Fitting a helical minibinder to a YhcH/YjgK/YiaL family protein

How does a small helical protein grip a surface where greasy side chains lie among charges and exposed backbone? Covering nonpolar atoms is generally favorable, but any polar group that loses its water needs a new partner. That is the problem posed by this site on our target, a bacterial YhcH/YjgK/YiaL family protein. Every structure and outcome here is computed, so treat each effect on binding as a plausible guess rather than a measurement.

The target sequence is MIIIDLENAEFRISPRGPLGKALEFLRRPGLENLPDGKYGIDGERVFAMVQRYETIALPEPRFEAHRKYIDVQYVAAGAEIIGCAPLPVMAVSEVYDEEKDICFGAVPGGSWTPLLLEAGGLAVLYPEDAHAPRLAAGAPGAVIKIVVKVASRF

The starting binder is QPLSPEERAAREVEYIRRQARAALRLKGRDPDDPRALRQQIAAVQQALYRHPPAGFPSPEDQAEYRAEVDRRLRELERELQ

A model of the two together, with the target as the first chain:
Amino acid sequence: MIIIDLENAEFRISPRGPLGKALEFLRRPGLENLPDGKYGIDGERVFAMVQRYETIALPEPRFEAHRKYIDVQYVAAGAEIIGCAPLPVMAVSEVYDEEKDICFGAVPGGSWTPLLLEAGGLAVLYPEDAHAPRLAAGAPGAVIKIVVKVASRF
Amino acid sequence: QPLSPEERAAREVEYIRRQARAALRLKGRDPDDPRALRQQIAAVQQALYRHPPAGFPSPEDQAEYRAEVDRRLRELERELQ
Repeated sequence: MIIIDLENAEFRISPRGPLGKALEFLRRPGLENLPDGKYGIDGERVFAMVQRYETIALPEPRFEAHRKYIDVQYVAAGAEIIGCAPLPVMAVSEVYDEEKDICFGAVPGGSWTPLLLEAGGLAVLYPEDAHAPRLAAGAPGAVIKIVVKVASRF
Repeated sequence: QPLSPEERAAREVEYIRRQARAALRLKGRDPDDPRALRQQIAAVQQALYRHPPAGFPSPEDQAEYRAEVDRRLRELERELQ
């Protein structure tokens, strides 16, 4: 997993290739004004989803993982906590759904790391990264999230 | 505007500190407790360094950055005692 501010992202992410296309999109002005929905970047290889939600305080968050896509999760406004754990430590409760590209589970005993995403911050979540997004970073608050999906090559 | 190795290192260490403080708040812990903060900084570092930084113009620039991060983290750890 990578977690970094967008203005420093080239330090950990190559500007060439599909992750670089995600960064290019995220640097466009006015992203926080985009309506919720799906936006094409490079066909099915790279696309974005704009989401607006309130964060929630959960003592035992639900973790998820993907296989077909890498997530680049960017906070355009607000703040949240993303829980992070290696996929092998996730106890799967809902088996992988190939159509939705998702499985769900729990990380027992609090063996996960909370990571802060503030406005201008992003996380890159690979298939081996189990993650729990949308957690309150204090009191529940409004977030504008942009998730760029980048096709995996596993 | 490219950042110098020193500026990049300063931003990295401050980012790690912010992450550690946020984690303590989520756990209902005092984010200013020096022992808890040192332990949480180590946990954040372990999570981040699985993907080492890239995109340096040279191996020397990468080594300078890494040495500067290590120096700043040691300073922060001493300040938390």

The binder has three helices. The first lies across target strands carrying I3 to D5 and P114 to E118, while the loop after the second meets target F11 and R12. Mutations are always in the binder, and each mutant is compared with the parent, the best design so far.

Q: Binder R8 touches target F11, while Q19 rests against target L115 and L116 and hydrogen-bonds to the L116 backbone. What does R8M/Q19W do?

A: It is predicted to be neutral, and the parent stays. Both positions keep their contacts, with M8 adding target I4 and N8, and W19 adding target I3. Binder Y15 loses those isoleucines, however, and R11 loses its salt bridge to target E7, so gains and losses may cancel.

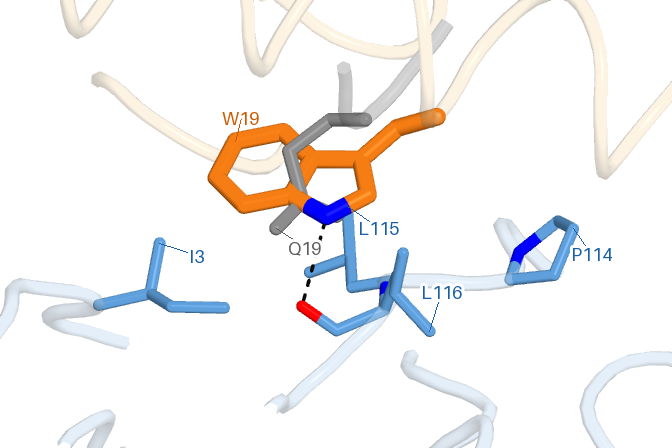
Q19W near target I3, P114, L115 and L116, with the old side chain gray, the new one orange and target residues blue. In every panel, a dashed line is a polar contact in that particular model; the description keeps to bonds found in a majority of the models.

Q: Binder A22 touches target L116. H51 meets target M1, I2 and Y126 and hydrogen-bonds to M1 and R12, and A54 pairs backbones with target F11. How does A22R/H51Q/A54G fare?

A: It ranks lower, with no reliable placement on the target. Losing the histidine ring or loosening the loop with glycine could matter, but the mutations cannot be separated.

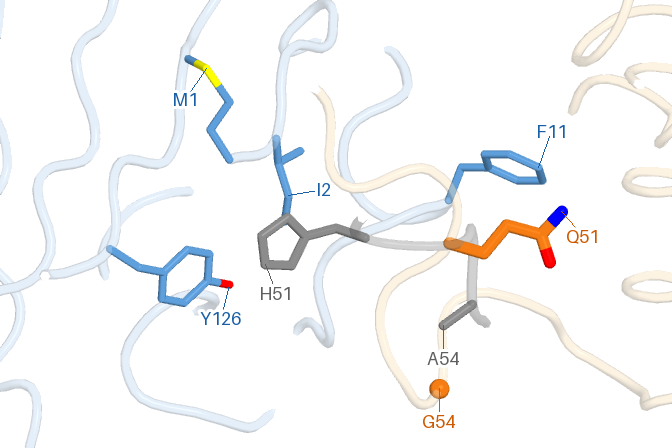
H51Q and A54G with target M1, I2, F11 and Y126.

Q: With binder A22 against target L116 and Y65 against target F11, what follows from A22Y/Y65Q?

A: The rank hardly moves, so the parent remains. Y22 extends to target I81 and A137 and bonds to the G138 backbone, while Q65 has no lasting contact. One mutation may offset the other.

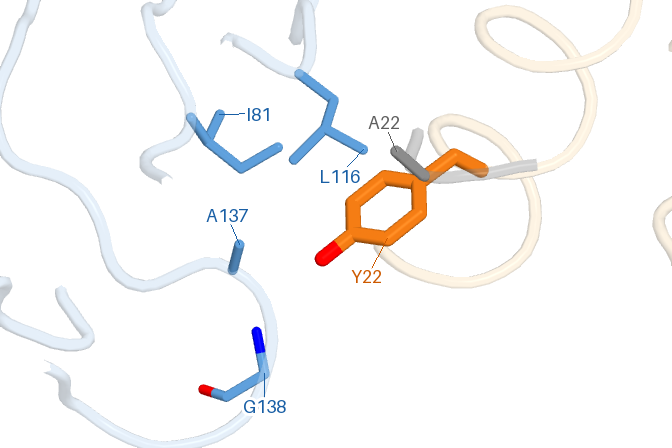
A22Y among target I81, L116, A137 and G138.

Q: Binder R18 forms a salt bridge with target E118, and H51 sits by target M1, I2 and Y126. What about R18D/H51Y?

A: The modelled interaction is essentially unchanged, and the pair is dropped. The bridge and the M1 contacts go, but Y51 still covers target I2 and Y126, and binder R50 pairs with target E128. Another ring can apparently stand in for histidine.

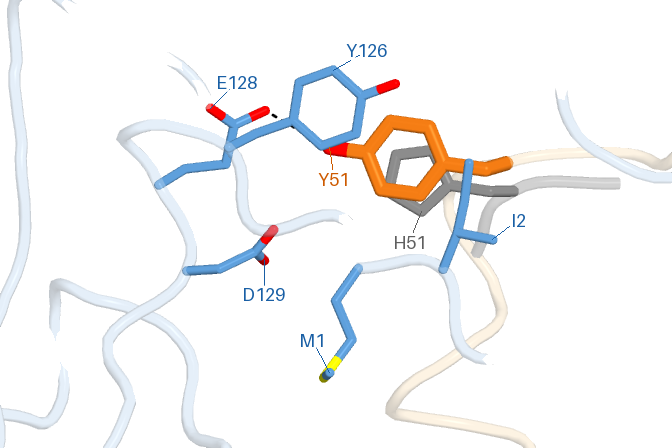
H51Y beside target M1, I2, Y126, E128 and D129.

Q: Binder E12 and R18 pair with target R12 and E118, and H51 lies against the target's N-terminus. What would you expect of E12K/R18K/H51S?

A: This mutant is predicted to be deleterious. Its bound arrangement is uncertain, so we can only suspect repulsion between K12 and target R12, or the missing ring at position 51.

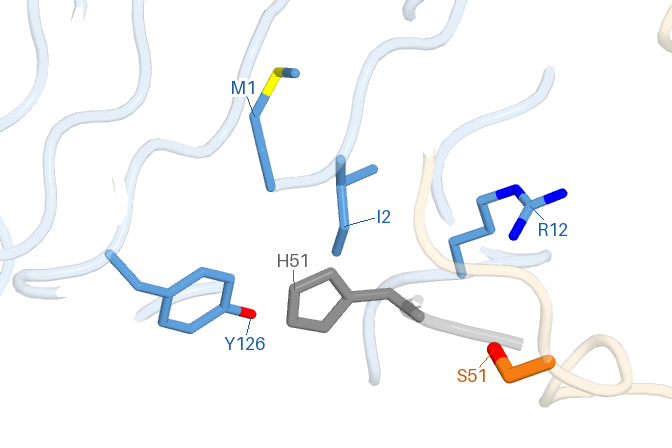
H51S laid onto the parent's pose, with target M1, I2, R12 and Y126.

Q: Binder Y15 lies across target I3, I4 and D5. What happens with Y15L?

A: It ranks higher and becomes the parent. L15 touches only target I3, while binder A47 and L48 gain backbone hydrogen bonds to target M1 and R12, and a few other contacts lapse. The smaller side chain may let the second helix settle more comfortably.

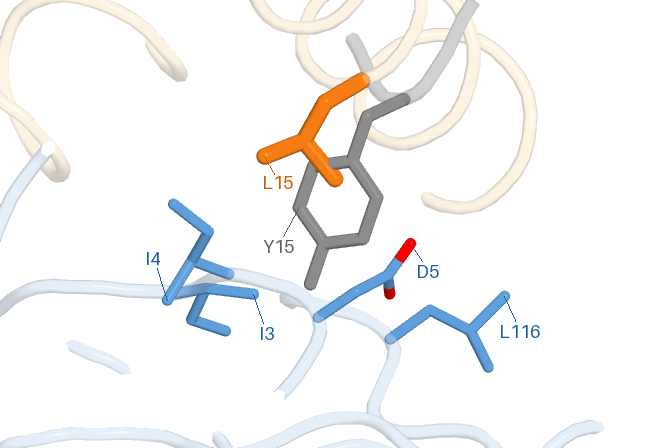
Y15L with target I3, I4, D5 and L116.

Q: Binder Q19 still contacts target L115 and L116, including the L116 backbone. How does Q19Y compare?

A: It is expected to reduce affinity sharply, and no dependable complex emerges. Losing the backbone hydrogen bond is a possible cause. Bulk alone is a poor explanation, since tryptophan, which keeps that bond, is tolerated in the first mutant.

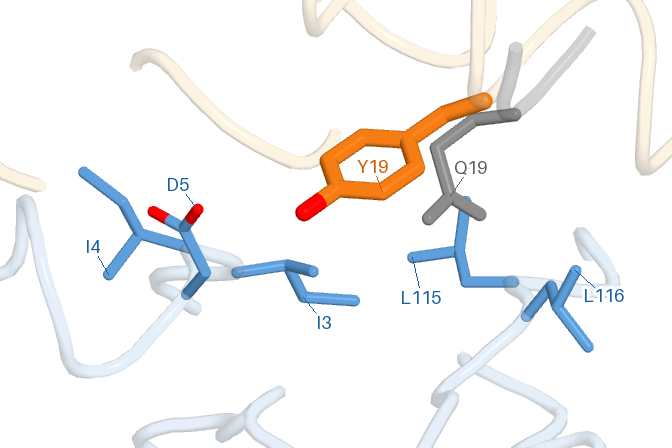
Q19Y near target I3, I4, D5, L115 and L116.

Q: Binder R8 leans on target F11. What is the effect of R8F?

A: The modelled interaction gets stronger, and F8 is carried forward. It touches both target I4 and F11, while binder A54 and G55 gain backbone bonds to F11 and Y65 bonds to target R12. A flat, uncharged ring probably suits this nonpolar patch better than arginine does.

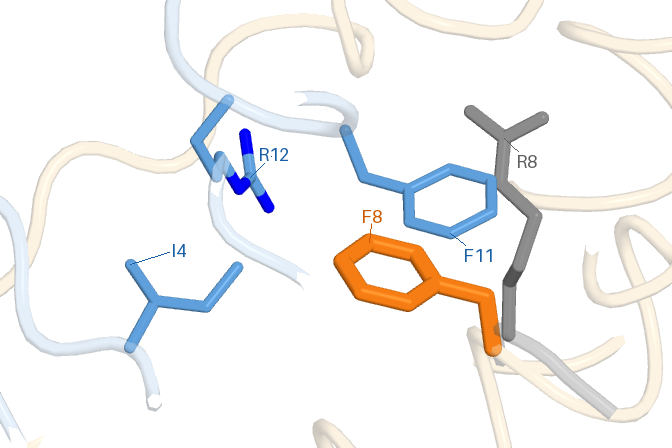
R8F beside target I4, F11 and R12.

Q: Binder R11 now only grazes target D5 and N8, and K27 touches target P114. Where does R11Y/K27R land?

A: It is predicted to stabilize the complex, and both mutations join the parent. Y11 lies against target I4, D5 and N8, hydrogen-bonding to the side chain and backbone of D5. R27 keeps P114 and bonds to the backbones of target G110 and W112. Either may help by satisfying exposed polar groups.

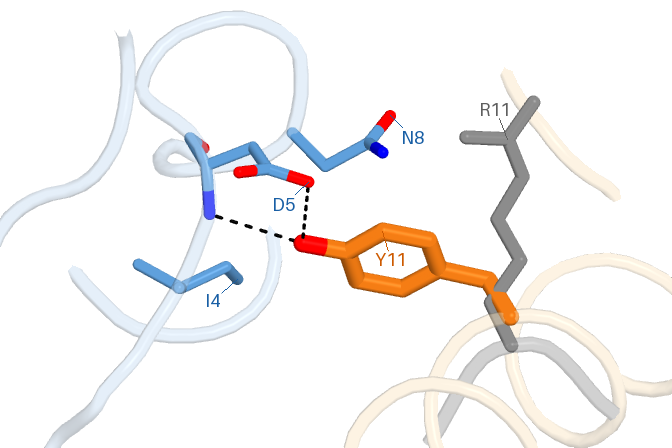
R11Y with target I4, D5 and N8.

Q: Binder P5, early in the first helix, makes no persistent target contact. What does P5E do?

A: It ranks lower. E5 also stays off the target, while binder L48 loses target L115 and Y65 loses its bond to target R12. Direct contacts do not explain this; perhaps proline helps shape the start of the helix.

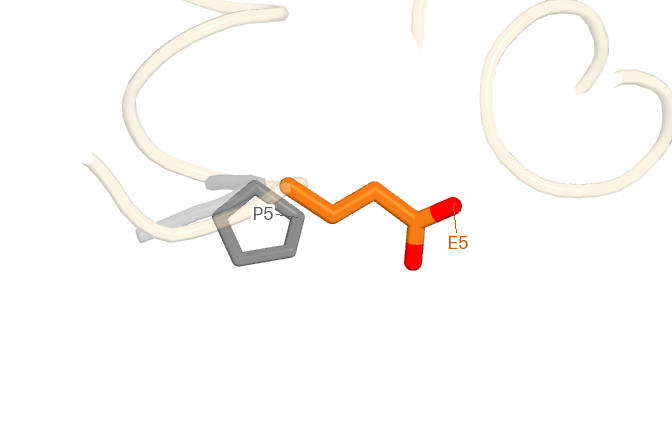
P5E, with no target residue near enough to draw.

Q: Binder A47, in the second helix, touches target T113. What comes of A47L?

A: The mutation is predicted to be neutral, and alanine stays. L47 adds target M1, but its neighbor L48 loses target L115, possibly an even trade.

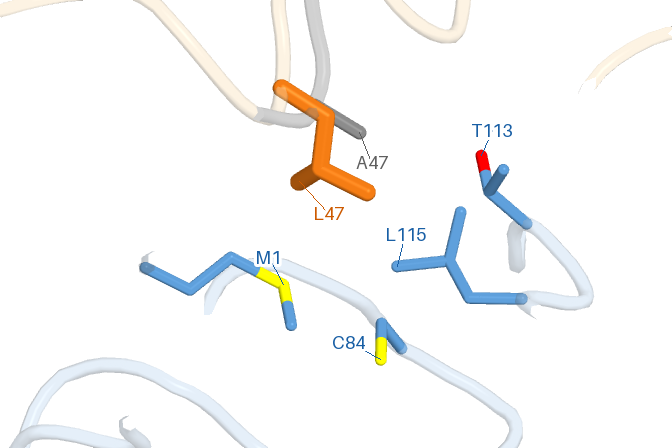
A47L among target M1, C84, T113 and L115.

Q: Binder R74, in the third helix, has no regular partner on the target. How about R74A?

A: Expected affinity is about the same, and the parent is retained. A74 also makes no contact, consistent with a position outside the interface.

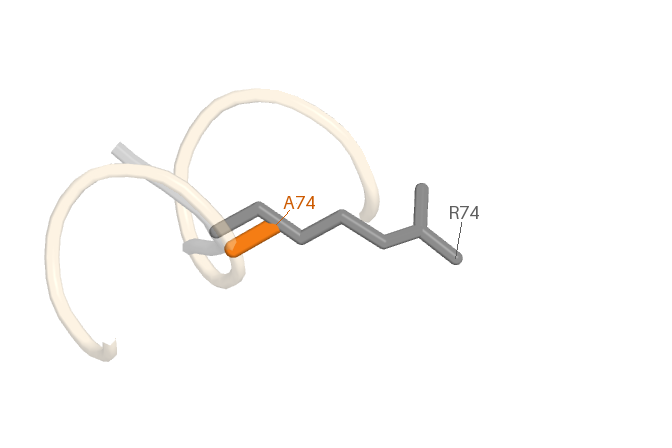
R74A, with no target residue within drawing range.

Q: Binder F8 spans target I4 and F11. What does F8L bring?

A: The modelled interaction gets much weaker. L8 keeps target F11 but loses I4. Being hydrophobic seems insufficient here, and the ring's reach and shape probably count.

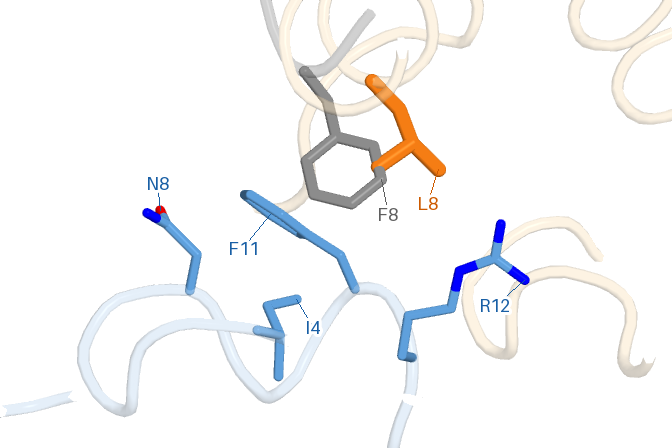
F8L near target I4, N8, F11 and R12.

Q: Binder P2 brushes target F11, and L26 contacts target I81, W112 and P114. Y49 touches target R12 and bonds to the I3 backbone. How does P2R/L26A/Y49L turn out?

A: It is predicted to be beneficial and becomes the parent. R2 settles against target F11, A26 keeps target I81 and P114, and L49 only skims target R12. The contacts, mostly losses, do not readily explain the gain, and no one mutation can take credit.

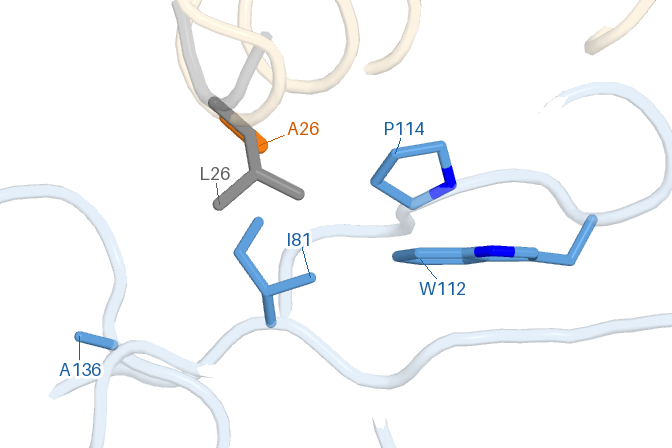
L26A with target I81, W112, P114 and A136.

Q: Binder F8 touches target I4 and F11, and Q19 meets target L115 and L116. What happens with F8M/Q19W?

A: The pair is predicted to destabilize the complex greatly. M8 loses target I4, and W19 trades target L115 for I3 while keeping its backbone bond. The same two residues are neutral in the starting design, but methionine now replaces phenylalanine instead of arginine. Given F8L, that loss is a likely cause, though W19 may contribute.

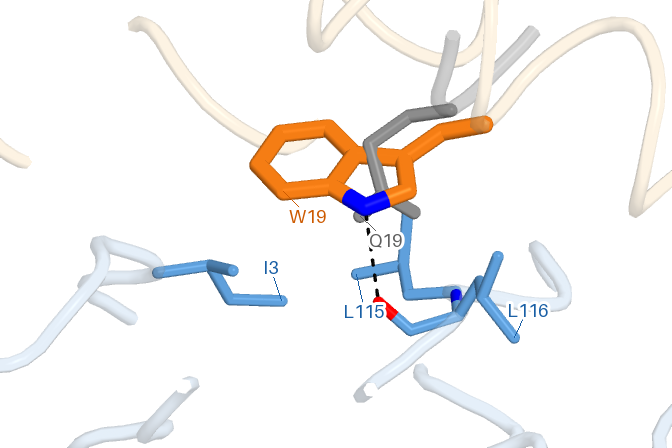
Q19W beside target I3, L115 and L116.

Q: Binder E12 forms a salt bridge with target R12, and A54 bonds to the backbone of target F11. What of E12G/A54L?

A: It ranks lower. L54 keeps that bond and spreads over target F11 through S14, but the salt bridge disappears, as does binder G55's bond to F11. These losses, or glycine's tendency to loosen a helix, may outweigh the added contact.

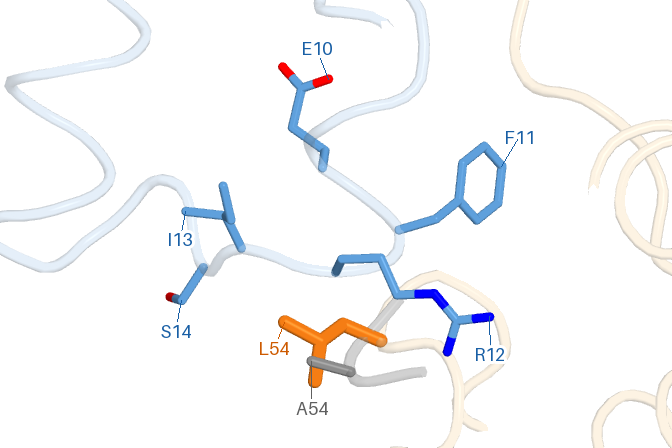
A54L with target E10, F11, R12, I13 and S14.

The best design overall carries P2R/R8F/R11Y/Y15L/L26A/K27R/Y49L. It ranks far higher than the start, and its interface is predicted with confidence.

Its sequence is QRLSPEEFAAYEVELIRRQARAALRARGRDPDDPRALRQQIAAVQQALLRHPPAGFPSPEDQAEYRAEVDRRLRELERELQ

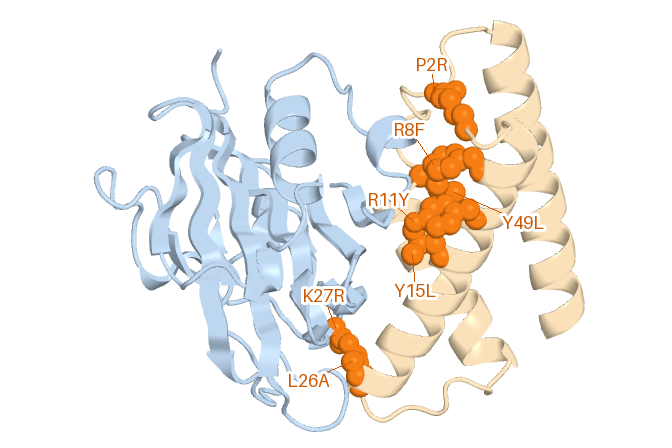
The whole final complex, with the target pale blue, the binder pale orange and side chains that differ from the start as orange spheres.

What, then, does this target want? The predictions favor an aromatic ring at binder position 8, spanning target I4 and F11, and leucine over tyrosine at 15. They favor keeping glutamine at 19, bonded to the backbone of target L116. Tyrosine at 11 and arginine at 27 are favored as a pair, offering hydrogen bonds to target D5 and to the backbones of G109 and W112 in the final complex. Binder R2, A26 and L49 are supported only as a group.

Around these, the favored design keeps an acid at 12 facing target R12, a ring at 51, and a loop whose backbone at 54 and 55 bonds to target F11. The predictions argue against leucine at 8, tyrosine at 19 and glutamate at 5, and less directly against methionine in place of F8 or giving up the acid at 12 or the ring at 51. They do not reward added contact for its own sake: they favor side chains that fit the nonpolar patches while leaving nearby polar groups with partners.